Substitutions in an antibody Fv against a Bacteroidales DUF3127 protein

The target is a DUF3127 domain-containing protein from Bacteroidales, or possibly one domain of it. The site spans several strands, a short helix and adjoining loops, and mixes charged and nonpolar side chains. All structures and binding effects described here are computed; none is measured.

Target sequence: MEIKGKIIAVLPVRDGIGKTSGNEWKSREFVLETEESRPQSVCLQLMNANIDRYAVETGMTVHVKFDISARQWDNRWFNTLTAWEVTVIKDKEDVQS

Starting Fv: VH: EVKLEESGGGLVQPGGSMKLSCAASGFTFKFSVMDWVRQSPEKGLEWVAEIFSEASGGAIHYAESVKGRFTVSRDDSKSSVYLQMNSLRAEDTGIYYCSGRLFLYWGQGTLVTVSA VL: QVVLTQSPGIMSASPGEKVTITCSASSSVRSIYWFQQKPGTSPKLWIYSTSYLASGVPARFRGSGSGTSYSLTISRMEAEDAATYYCQQQAEGSNTFGGGTKLEIK

A model of the two together, with the target as the first chain:
């Protein structure tokens, strides 16, 4: 799955221990606004090494490839969008100037 | 305007050493992954080394062909990345490019010639 | 490590001809990047994420493929398209280029 938009927020890194694997993990969420005529806010996460590889910043326009998965909590289902590739289309300098 | 400028290339004898520099401007250097890529007529473009931002732990990777002989480093206060090349061989001859933001930005390259 | 094999190594095309350059991976990859390079200049990102044109790239260019088989296509060759094209697979510590395809104008 893929989406294009402008990054409007970058959230703090979260960490923890995987309940099934027992491995440490890190996650950084970022929010992009879609380029449609009625823009939508979409929250995605970067995991582990991808946080550092795809150093996202507010103001960038990016193309994102991601996987979607869901987890259940208290009889509700919550989607998670995990980015596996982020390409910078326009750096924040071009947008900020 | 983004700018990457490599320097430090030249002629060197086999077994010699050389240090390349790359000065960057126009983007957030300290958050960028930086790469070195070389080019020769025989092999075309060949990735050499990669250094992640210090904020991300500063991971460093080398192509197998240069591992143990080349050292990449960065100085975020000078927005610069370096490539120390030791035990140089004829097959290390080529144009060395500095690249930023996962191969989005490229410098003009600096020529390294390893010849007796 | 993933090995990328480009075909052909060199080709010529007349203006208006359809051009197809291929990139085969030794194992499945999720995405391929394409770079254009003209003599005396640095490589330029041309196609990212398999099929998306970089800024300023003419619409006659197209990228496609999946798994181990990828291609760059020019619907109608122009003189300015004469260059060397490299495919690339990007991964942490494993950023592999193909051997290049030199495209000449006839």
């Amino acid at each position: 799955m893929e989406i294009k938009g402008k990054i409007i927020a970058v959230l703090p890194v979260r960490d923890g221990i995987g309940k099934t694997s027992g491995n440490e993990w890190k996650s950084r969420e970022f929010v992009l606004e879609t380029e449609e005529s009625r823009p939508q806010s979409v929250c995605l996460q970067l995991m582990n090494a991808n946080i550092d590889r795809y150093a996202v910043e507010t103001g960038m326009t990016v193309h994102v490839k991601f996987d979607i998965s869901a987890r259940q909590w208290d009889n509700r289902w919550f989607n998670t969008l995990t980015a596996w590739e982020v390409t910078v289309i326009k750096d924040k300098e071009d947008v900020q100037s | 305007e983004v700018k990457l400028e490599e320097s430090g290339g030249g002629l060197v004898q086999p077994g010699g050493s050389m240090k390349l520099s790359c000065a960057a401007s126009g983007f957030t250097f300290k958050f960028s992954v930086m790469d070195w890529v070389r080019q020769s007529p025989e092999k075309g473009l060949e990735w050499v080394a990669e250094i992640f931002s210090e904020a991300s732990g500063g991971a460093i990777h080398y192509a197998e062909s240069v591992k143990g002989r080349f050292t990449v480093s960065r100085d975020d206060s000078k927005s610069s990345v370096y490539l120390q090349m030791n035990s140089l061989r004829a097959e290390d001859t080529g144009i060395y490019y500095c690249s930023g933001r996962l191969f989005l930005y490229w410098g003009q390259g600096t020529l390294v010639t390893v010849s007796a | 490590q993933v090995v990328l094999t480009q075909s052909p190594g060199i080709m010529s095309a007349s203006p208006g001809e359809k051009v197809t350059i291929t990139c085969s991976a030794s194992s499945s990859v999720r995405s391929i990047y394409w770079f254009q390079q003209k003599p005396g200049t640095s490589p330029k990102l041309w196609i990212y994420s398999t099929s998306y044109l970089a800024s300023g790239v003419p619409a006659r260019f197209r990228g496609s493929g999946s798994g181990t088989s990828y291609s760059l296509t020019i619907s109608r060759m122009e003189a300015e398209d004469a260059a060397t094209y490299y495919c690339q697979q990007q991964a942490e510590g494993s950023n592999t280029f193909g051997g290049g395809t030199k495209l000449e104008i006839k």

HC and LC mark the binder's heavy and light chains, each numbered sequentially; residues without a prefix belong to the target. Each mutant is made from, and compared with, the best design so far, called the incumbent.

The first mutant is HC F31P, in CDR-H1, where the phenylalanine rests against Glu57. With the proline in place, predicted binding stays about level. The new residue only grazes Asp52, Ala55 and Glu57, suggesting that the aromatic contact contributes little. The starting design remains the incumbent.

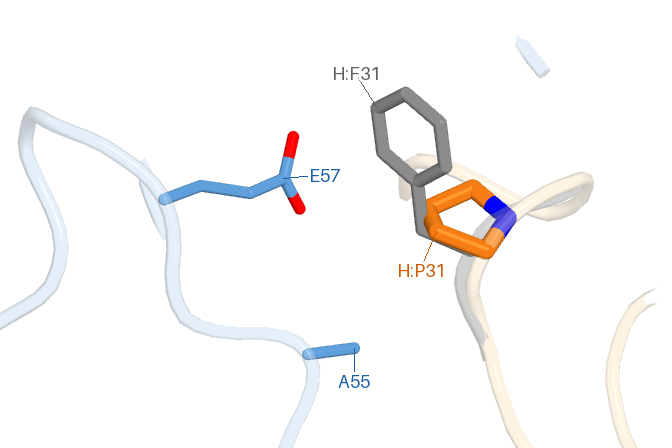
HC F31P beside Ala55 and Glu57, with the old side chain gray, the new one orange and target residues blue. Dashes in these pictures mark polar contacts in a single prediction; some don't hold up in repeat predictions, and the text doesn't count them.

LC Y33H/E92M alters a CDR-L1 tyrosine that leans on and hydrogen-bonds to Glu85, and a CDR-L3 glutamate that hardly reaches Ala49 and Arg53. This mutant is predicted to outperform the incumbent, and replaces it. The smaller histidine keeps the bond to Glu85, while methionine gains a nonpolar contact with Ala49. Either substitution could account for the gain.

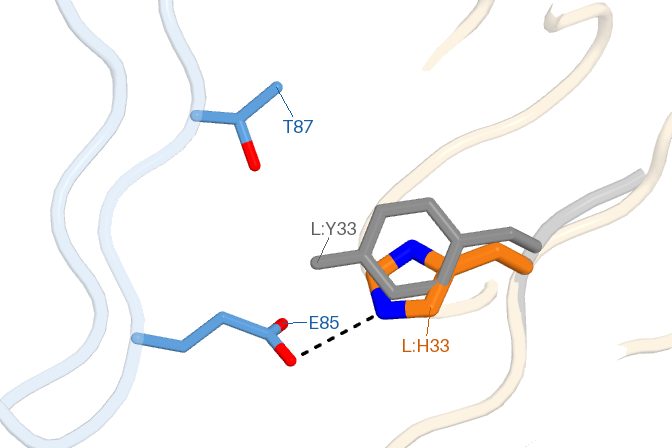
LC Y33H with Glu85 and Thr87.

LC H33N replaces that new histidine, a hydrogen-bond partner of Glu85. By the model's reckoning, the mutant is a weaker binder than the incumbent. Asparagine makes no lasting contact with the target. It can donate hydrogen bonds, but is probably too short to reach the carboxylate as histidine and tyrosine do.

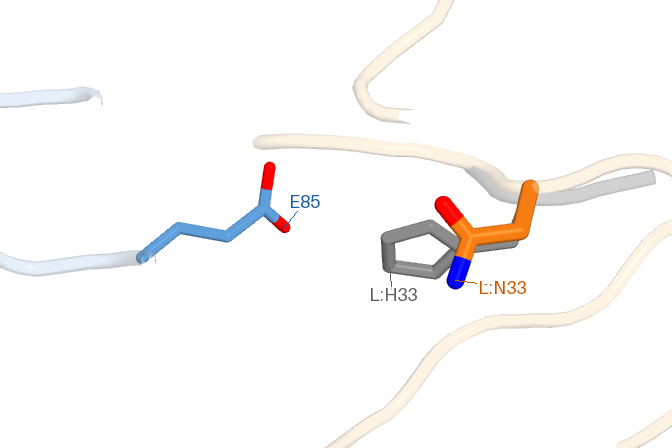
LC H33N with Glu85.

HC R101Y with LC Y52F changes both chains. HC Arg101, in CDR-H3, forms salt bridges with Glu57 and Asp91 and a hydrogen bond to the Ala55 backbone; LC Tyr52, in CDR-L2, bonds to Glu2 and lies against it and His63. Together, the substitutions severely impair predicted binding. HC Tyr101 touches Val88 and bonds to Asp91 but forms no salt bridge. LC Phe52 contacts Glu2, His63 and Lys65 without a hydrogen bond, and the bonds from HC Ser56 to Asp52 and HC Tyr105 to Asp91 also disappear. Lost charge pairing is a likely cause, though not isolated here.

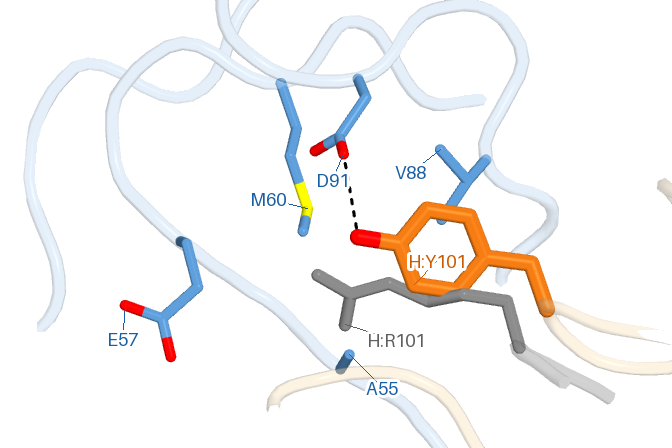
HC R101Y with Ala55, Glu57, Met60, Val88 and Asp91.

The next mutant combines HC F52Y/L102S with LC Y48F/N95R. HC Phe52 covers Asp52 and Arg53, HC Leu102 meets Arg53 and Tyr54, the framework residue LC Tyr48 lies across His63, Thr87 and Ile89, and LC Asn95 hydrogen-bonds to Arg53. The mutant is expected to bind far less strongly. Both aromatic replacements keep their contacts, but HC Ser102 only brushes Arg53 and LC Arg95 brings a positive charge close to it. HC Val33 loses touch with Arg53, although the LC Gln90 backbone gains a bond to it. Repulsion and poorer packing around this arginine plausibly share the blame.

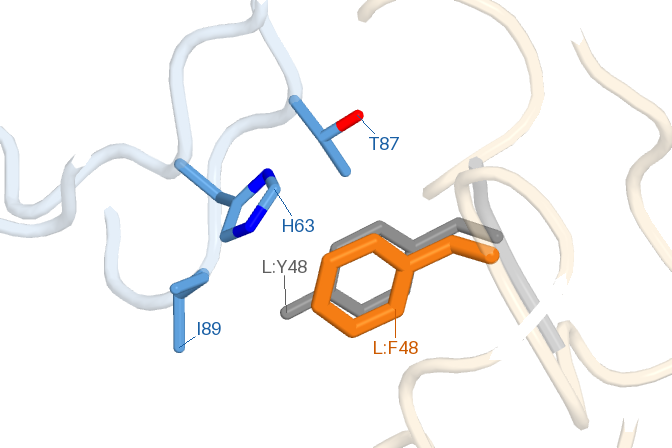
LC Y48F with His63, Thr87 and Ile89.

HC R101V changes only the arginine that links Ala55, Glu57 and Asp91. The model rates this a far weaker binder than the incumbent, and cannot place it on the target with confidence. Short, uncharged valine can replace neither the salt bridges nor the side-chain hydrogen bond, which suggests that these help anchor the complex.

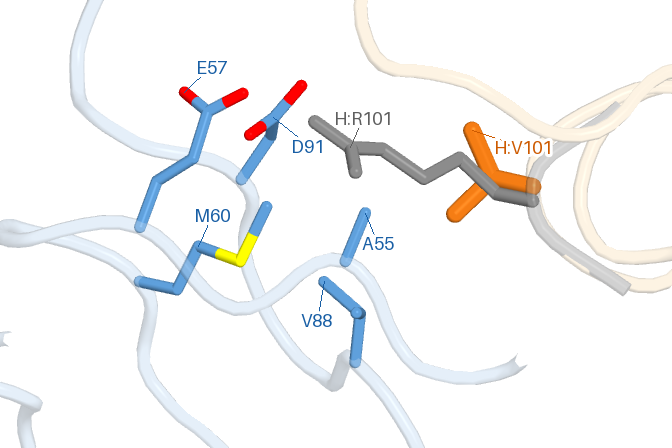
HC R101V with Ala55, Glu57, Met60, Val88 and Asp91.

LC R30L/N95D replaces a CDR-L1 arginine, which pairs with Asp67 and rests on Trp84, and the CDR-L3 asparagine bonded to Arg53. With both in place, predicted binding falls steeply, and no reliable complex emerges. Aspartate might in principle complement Arg53, but leucine cannot pair with Asp67. The two effects cannot be separated in this mutant.

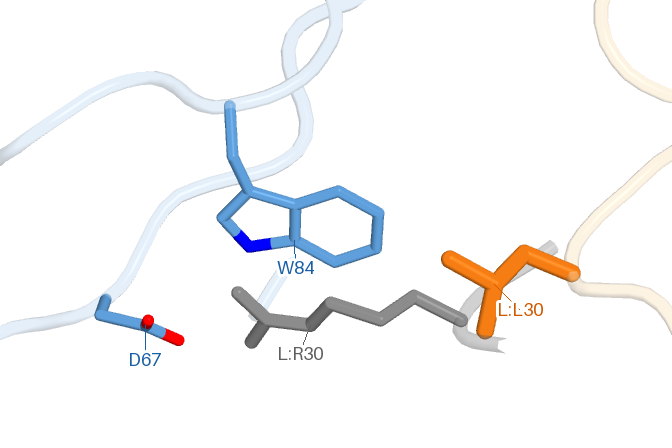
LC R30L with Asp67 and Trp84.

HC F52L with LC Y52L removes two rings, the first lying over Asp52 and Arg53, the second against Glu2 and His63. The mutant roughly matches the incumbent in predicted binding and is not carried forward. HC Leu52 keeps both contacts, whereas LC Leu52 keeps only His63. In CDR-H2, HC Ser53 and HC Ala55 gain hydrogen bonds to Asp52 as HC Ser56 loses its packing there. Neither ring seems indispensable, though the new bonds may offset a loss.

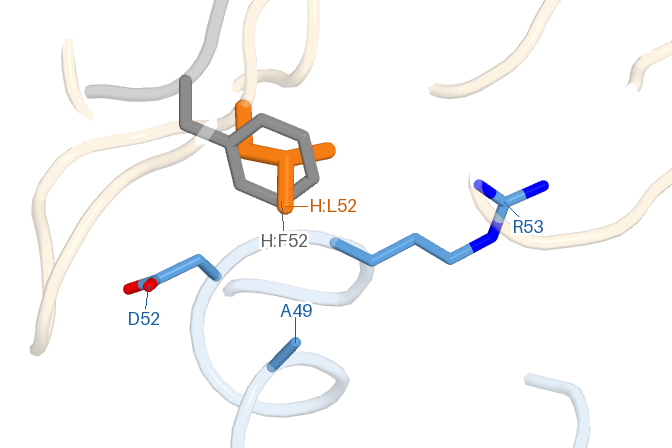
HC F52L with Ala49, Asp52 and Arg53.

LC R30I alone replaces the arginine that contacts Asp67 and Trp84. By the model's reckoning, this is a much weaker binder than the incumbent, with no dependable docking arrangement. Isoleucine offers a hydrophobic surface but neither the reach nor the charge of arginine, so the Asp67 salt bridge is probably important.

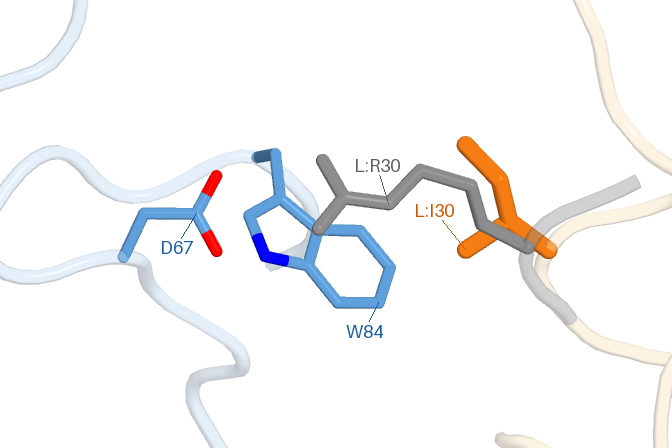
LC R30I with Asp67 and Trp84.

HC L102Y with LC R30M changes the CDR-H3 leucine beside Arg53 and Tyr54, together with the arginine paired with Asp67. The combination greatly impairs predicted binding, leaving the Fv's placement uncertain. Methionine is long and flexible but neutral, so the result again fits a need for charge at LC position 30. The tyrosine's own effect is unknown.

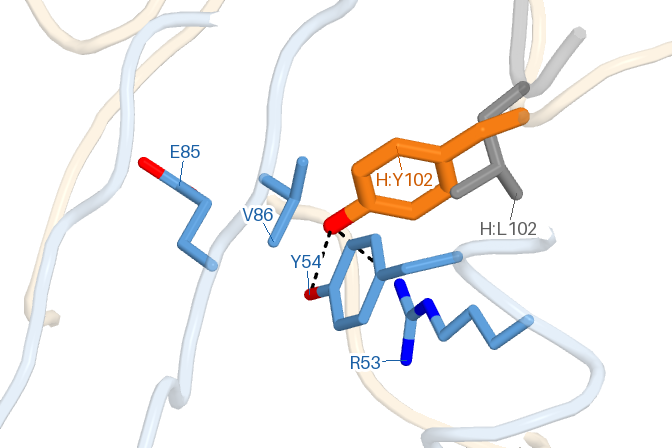
HC L102Y with Arg53, Tyr54, Glu85 and Val86.

HC R101K puts a different cation in place of the arginine that engages Ala55, Glu57 and Asp91. The mutant is expected to bind less strongly. Lysine keeps the Glu57 salt bridge but loses the other two partners. Charge alone appears insufficient: arginine's broad guanidinium group can serve several acceptors in a way that lysine's compact amino group does not here.

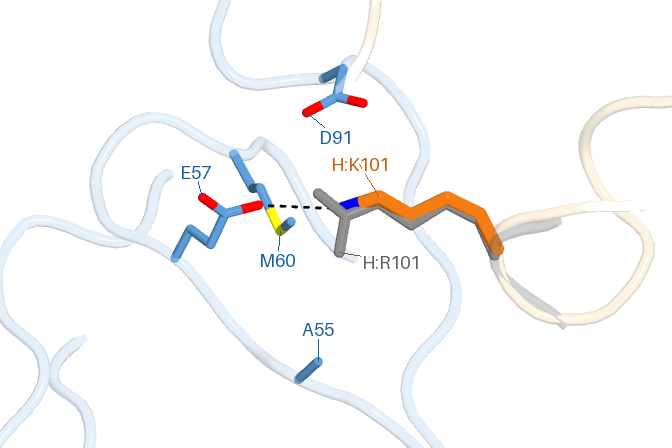
HC R101K with Ala55, Glu57, Met60 and Asp91.

HC T28N with LC M92P replaces a CDR-H1 threonine that touches and hydrogen-bonds to Glu57, and the methionine against Ala49. The model ranks this a weaker binder than the incumbent. Asparagine preserves both interactions with Glu57, while proline contacts Arg53 instead of Ala49. Proline may also constrain CDR-L3, but the contacts do not settle the cause.

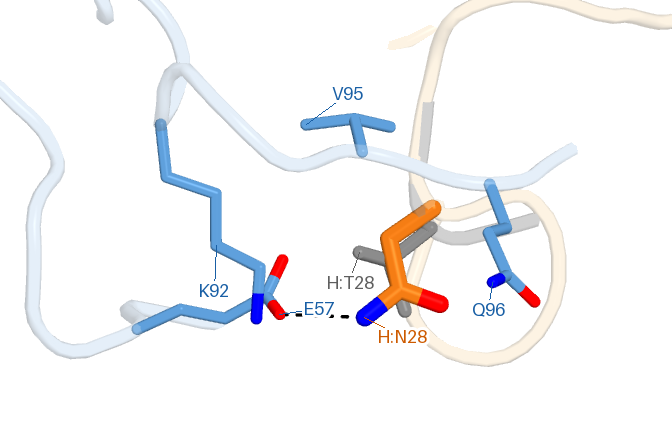
HC T28N with Glu57, Lys92, Val95 and Gln96.

HC V33T alters a CDR-H1 valine that sits against Arg53. With threonine in place, predicted binding rises, and this mutant becomes the incumbent. The similarly shaped side chain adds a hydroxyl that bonds to the Arg53 backbone. CDR-H2 also gains backbone hydrogen bonds, from HC Ser53 and HC Ala55 to Asp52 and from HC Ser56 to Lys26, while HC Ser56 packing against Asp52 and the LC Asn95 bond to Arg53 are lost. Satisfying a backbone polar group without adding bulk probably helps seat the heavy chain.

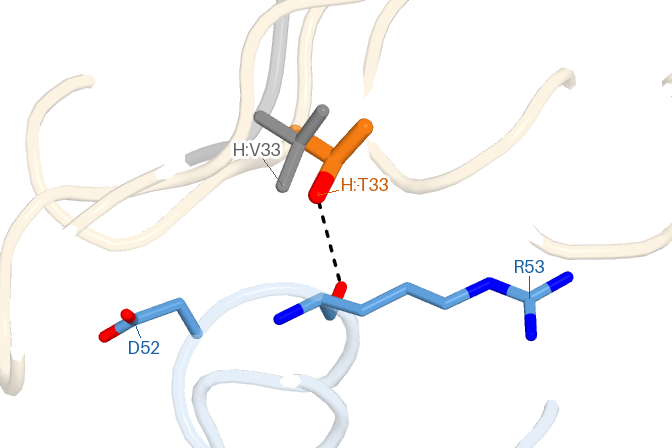
HC V33T with Asp52 and Arg53.

Next, HC E54K/L104V is combined with LC Y48F/M92E. HC Glu54 skims Asp52, HC Leu104 touches Val88, LC Tyr48 covers His63, Thr87 and Ile89, and LC Met92 now meets Ala49, Asn50 and Arg53. The mutant is predicted to outperform the incumbent, and all four substitutions are carried forward. LC Phe48 keeps the same partners, while HC Lys54, HC Val104 and the restored LC Glu92 make only marginal contact. New packing joins HC Phe27 to Asp91, HC Arg101 to Val88 and LC Ser49 to Lys65. Better charge complementarity near Asp52 and Arg53 may contribute, but no single substitution can be credited.

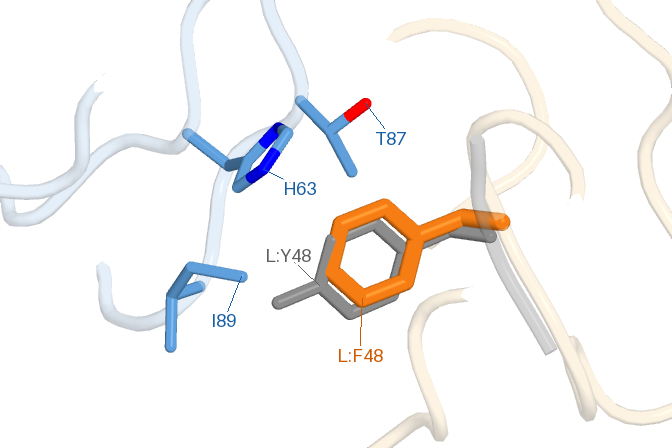
LC Y48F with His63, Thr87 and Ile89.

HC R101L replaces an arginine that now lies against Met60 and Val88 as well as bonding to Ala55, Glu57 and Asp91. By the model's reckoning, the mutant binds more weakly than the incumbent. Leucine retains only Val88, and the contacts of HC Phe27 and HC Tyr105 with Asp91 and of HC Phe31 with Ala55 are lost. The arginine seems to support neighbouring interactions in addition to its own.

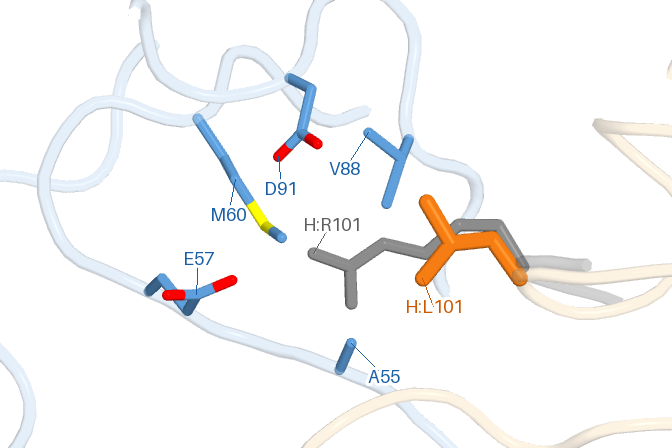
HC R101L with Ala55, Glu57, Met60, Val88 and Asp91.

LC S49R changes a CDR-L2 serine that touches Lys65 and hydrogen-bonds to Glu85. The substitution sharply impairs predicted binding, and the model finds no convincing complex. Although Glu85 offers an opposite charge, arginine probably crowds this close contact and may be repelled by Lys65.

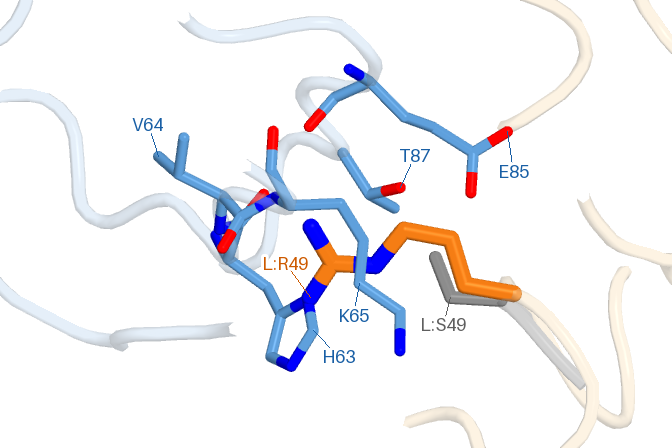
LC S49R laid onto the earlier design's pose, with His63, Val64, Lys65, Glu85 and Thr87.

HC F31R/K54E with LC H33Y/F48Y restores three starting residues and introduces an arginine. Beforehand, HC Phe31 contacts Ala55 and Glu57, HC Lys54 grazes Asp52, LC His33 bonds to Glu85, and LC Phe48 covers His63, Thr87 and Ile89. The mutant is expected to bind less strongly. HC Arg31 touches Glu57 without forming a salt bridge, HC Glu54 stays marginal, LC Tyr48 keeps the same partners, and LC Tyr33 bonds to both Glu85 and Thr87. Elsewhere, HC Arg101 loses its bond to Ala55, HC Phe27 leaves Asp91 and LC Ser31 leaves Trp84. These losses may outweigh the added bond, but cannot be assigned to one substitution.

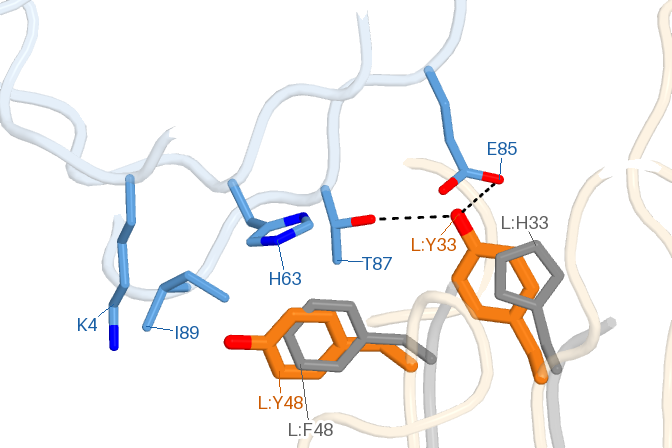
LC H33Y/F48Y with Lys4, His63, Glu85, Thr87 and Ile89.

HC F52W enlarges the ring that lies over Asp52 and Arg53. The model rates this a weaker binder than the incumbent. Tryptophan additionally reaches Ala49, but the backbone-to-backbone bond between HC Ser53 and Asp52 disappears, as does the contact of HC Leu102 with Arg53. The extra bulk probably disturbs the fit around the helix.

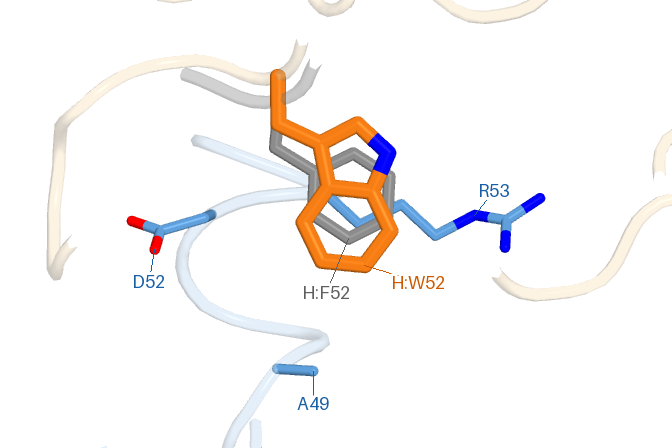
HC F52W with Ala49, Asp52 and Arg53.

The best design overall therefore carries HC V33T/E54K/L104V and LC Y33H/Y48F, with LC position 92 back at glutamate. Its interface is modelled with confidence, and it is predicted to bind far better than the starting Fv.

Final Fv: VH: EVKLEESGGGLVQPGGSMKLSCAASGFTFKFSTMDWVRQSPEKGLEWVAEIFSKASGGAIHYAESVKGRFTVSRDDSKSSVYLQMNSLRAEDTGIYYCSGRLFVYWGQGTLVTVSA VL: QVVLTQSPGIMSASPGEKVTITCSASSSVRSIHWFQQKPGTSPKLWIFSTSYLASGVPARFRGSGSGTSYSLTISRMEAEDAATYYCQQQAEGSNTFGGGTKLEIK

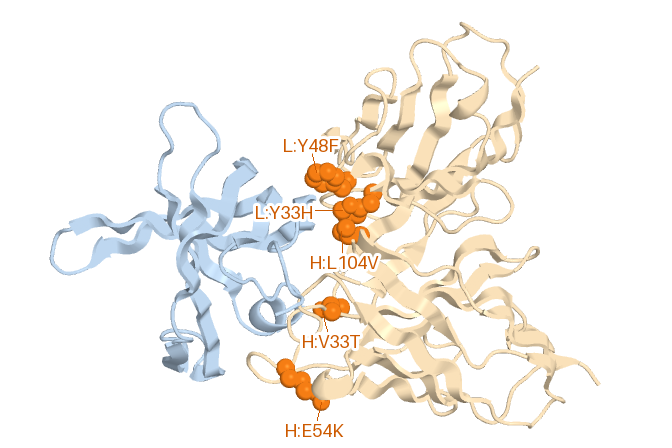
The whole final complex, with the target pale blue, the binder pale orange and side chains that differ from the start as orange spheres.

The predictions favor a binder anchored by two arginines. HC Arg101 bridges Glu57 and Asp91 and bonds to the Ala55 backbone, a role that even lysine fills only in part. LC Arg30 pairs with Asp67 and rests on Trp84, and no mutant with a neutral replacement docks reliably. Around Asp52 and Arg53, the model favors a small hydrogen-bonding side chain at HC 33, a close-fitting CDR-H2 backbone, and moderately sized hydrophobic residues at HC 52 and probably HC 102. On the strands, it favors a donor at LC 33 long enough to reach Glu85 and a small polar residue at LC 49, while an aromatic ring at LC 48 covers His63, Thr87 and Ile89 throughout. The predictions argue against replacing either anchor, adding bulk at HC 52, placing arginine at LC 49 and, less certainly, bringing a positive charge up to Arg53.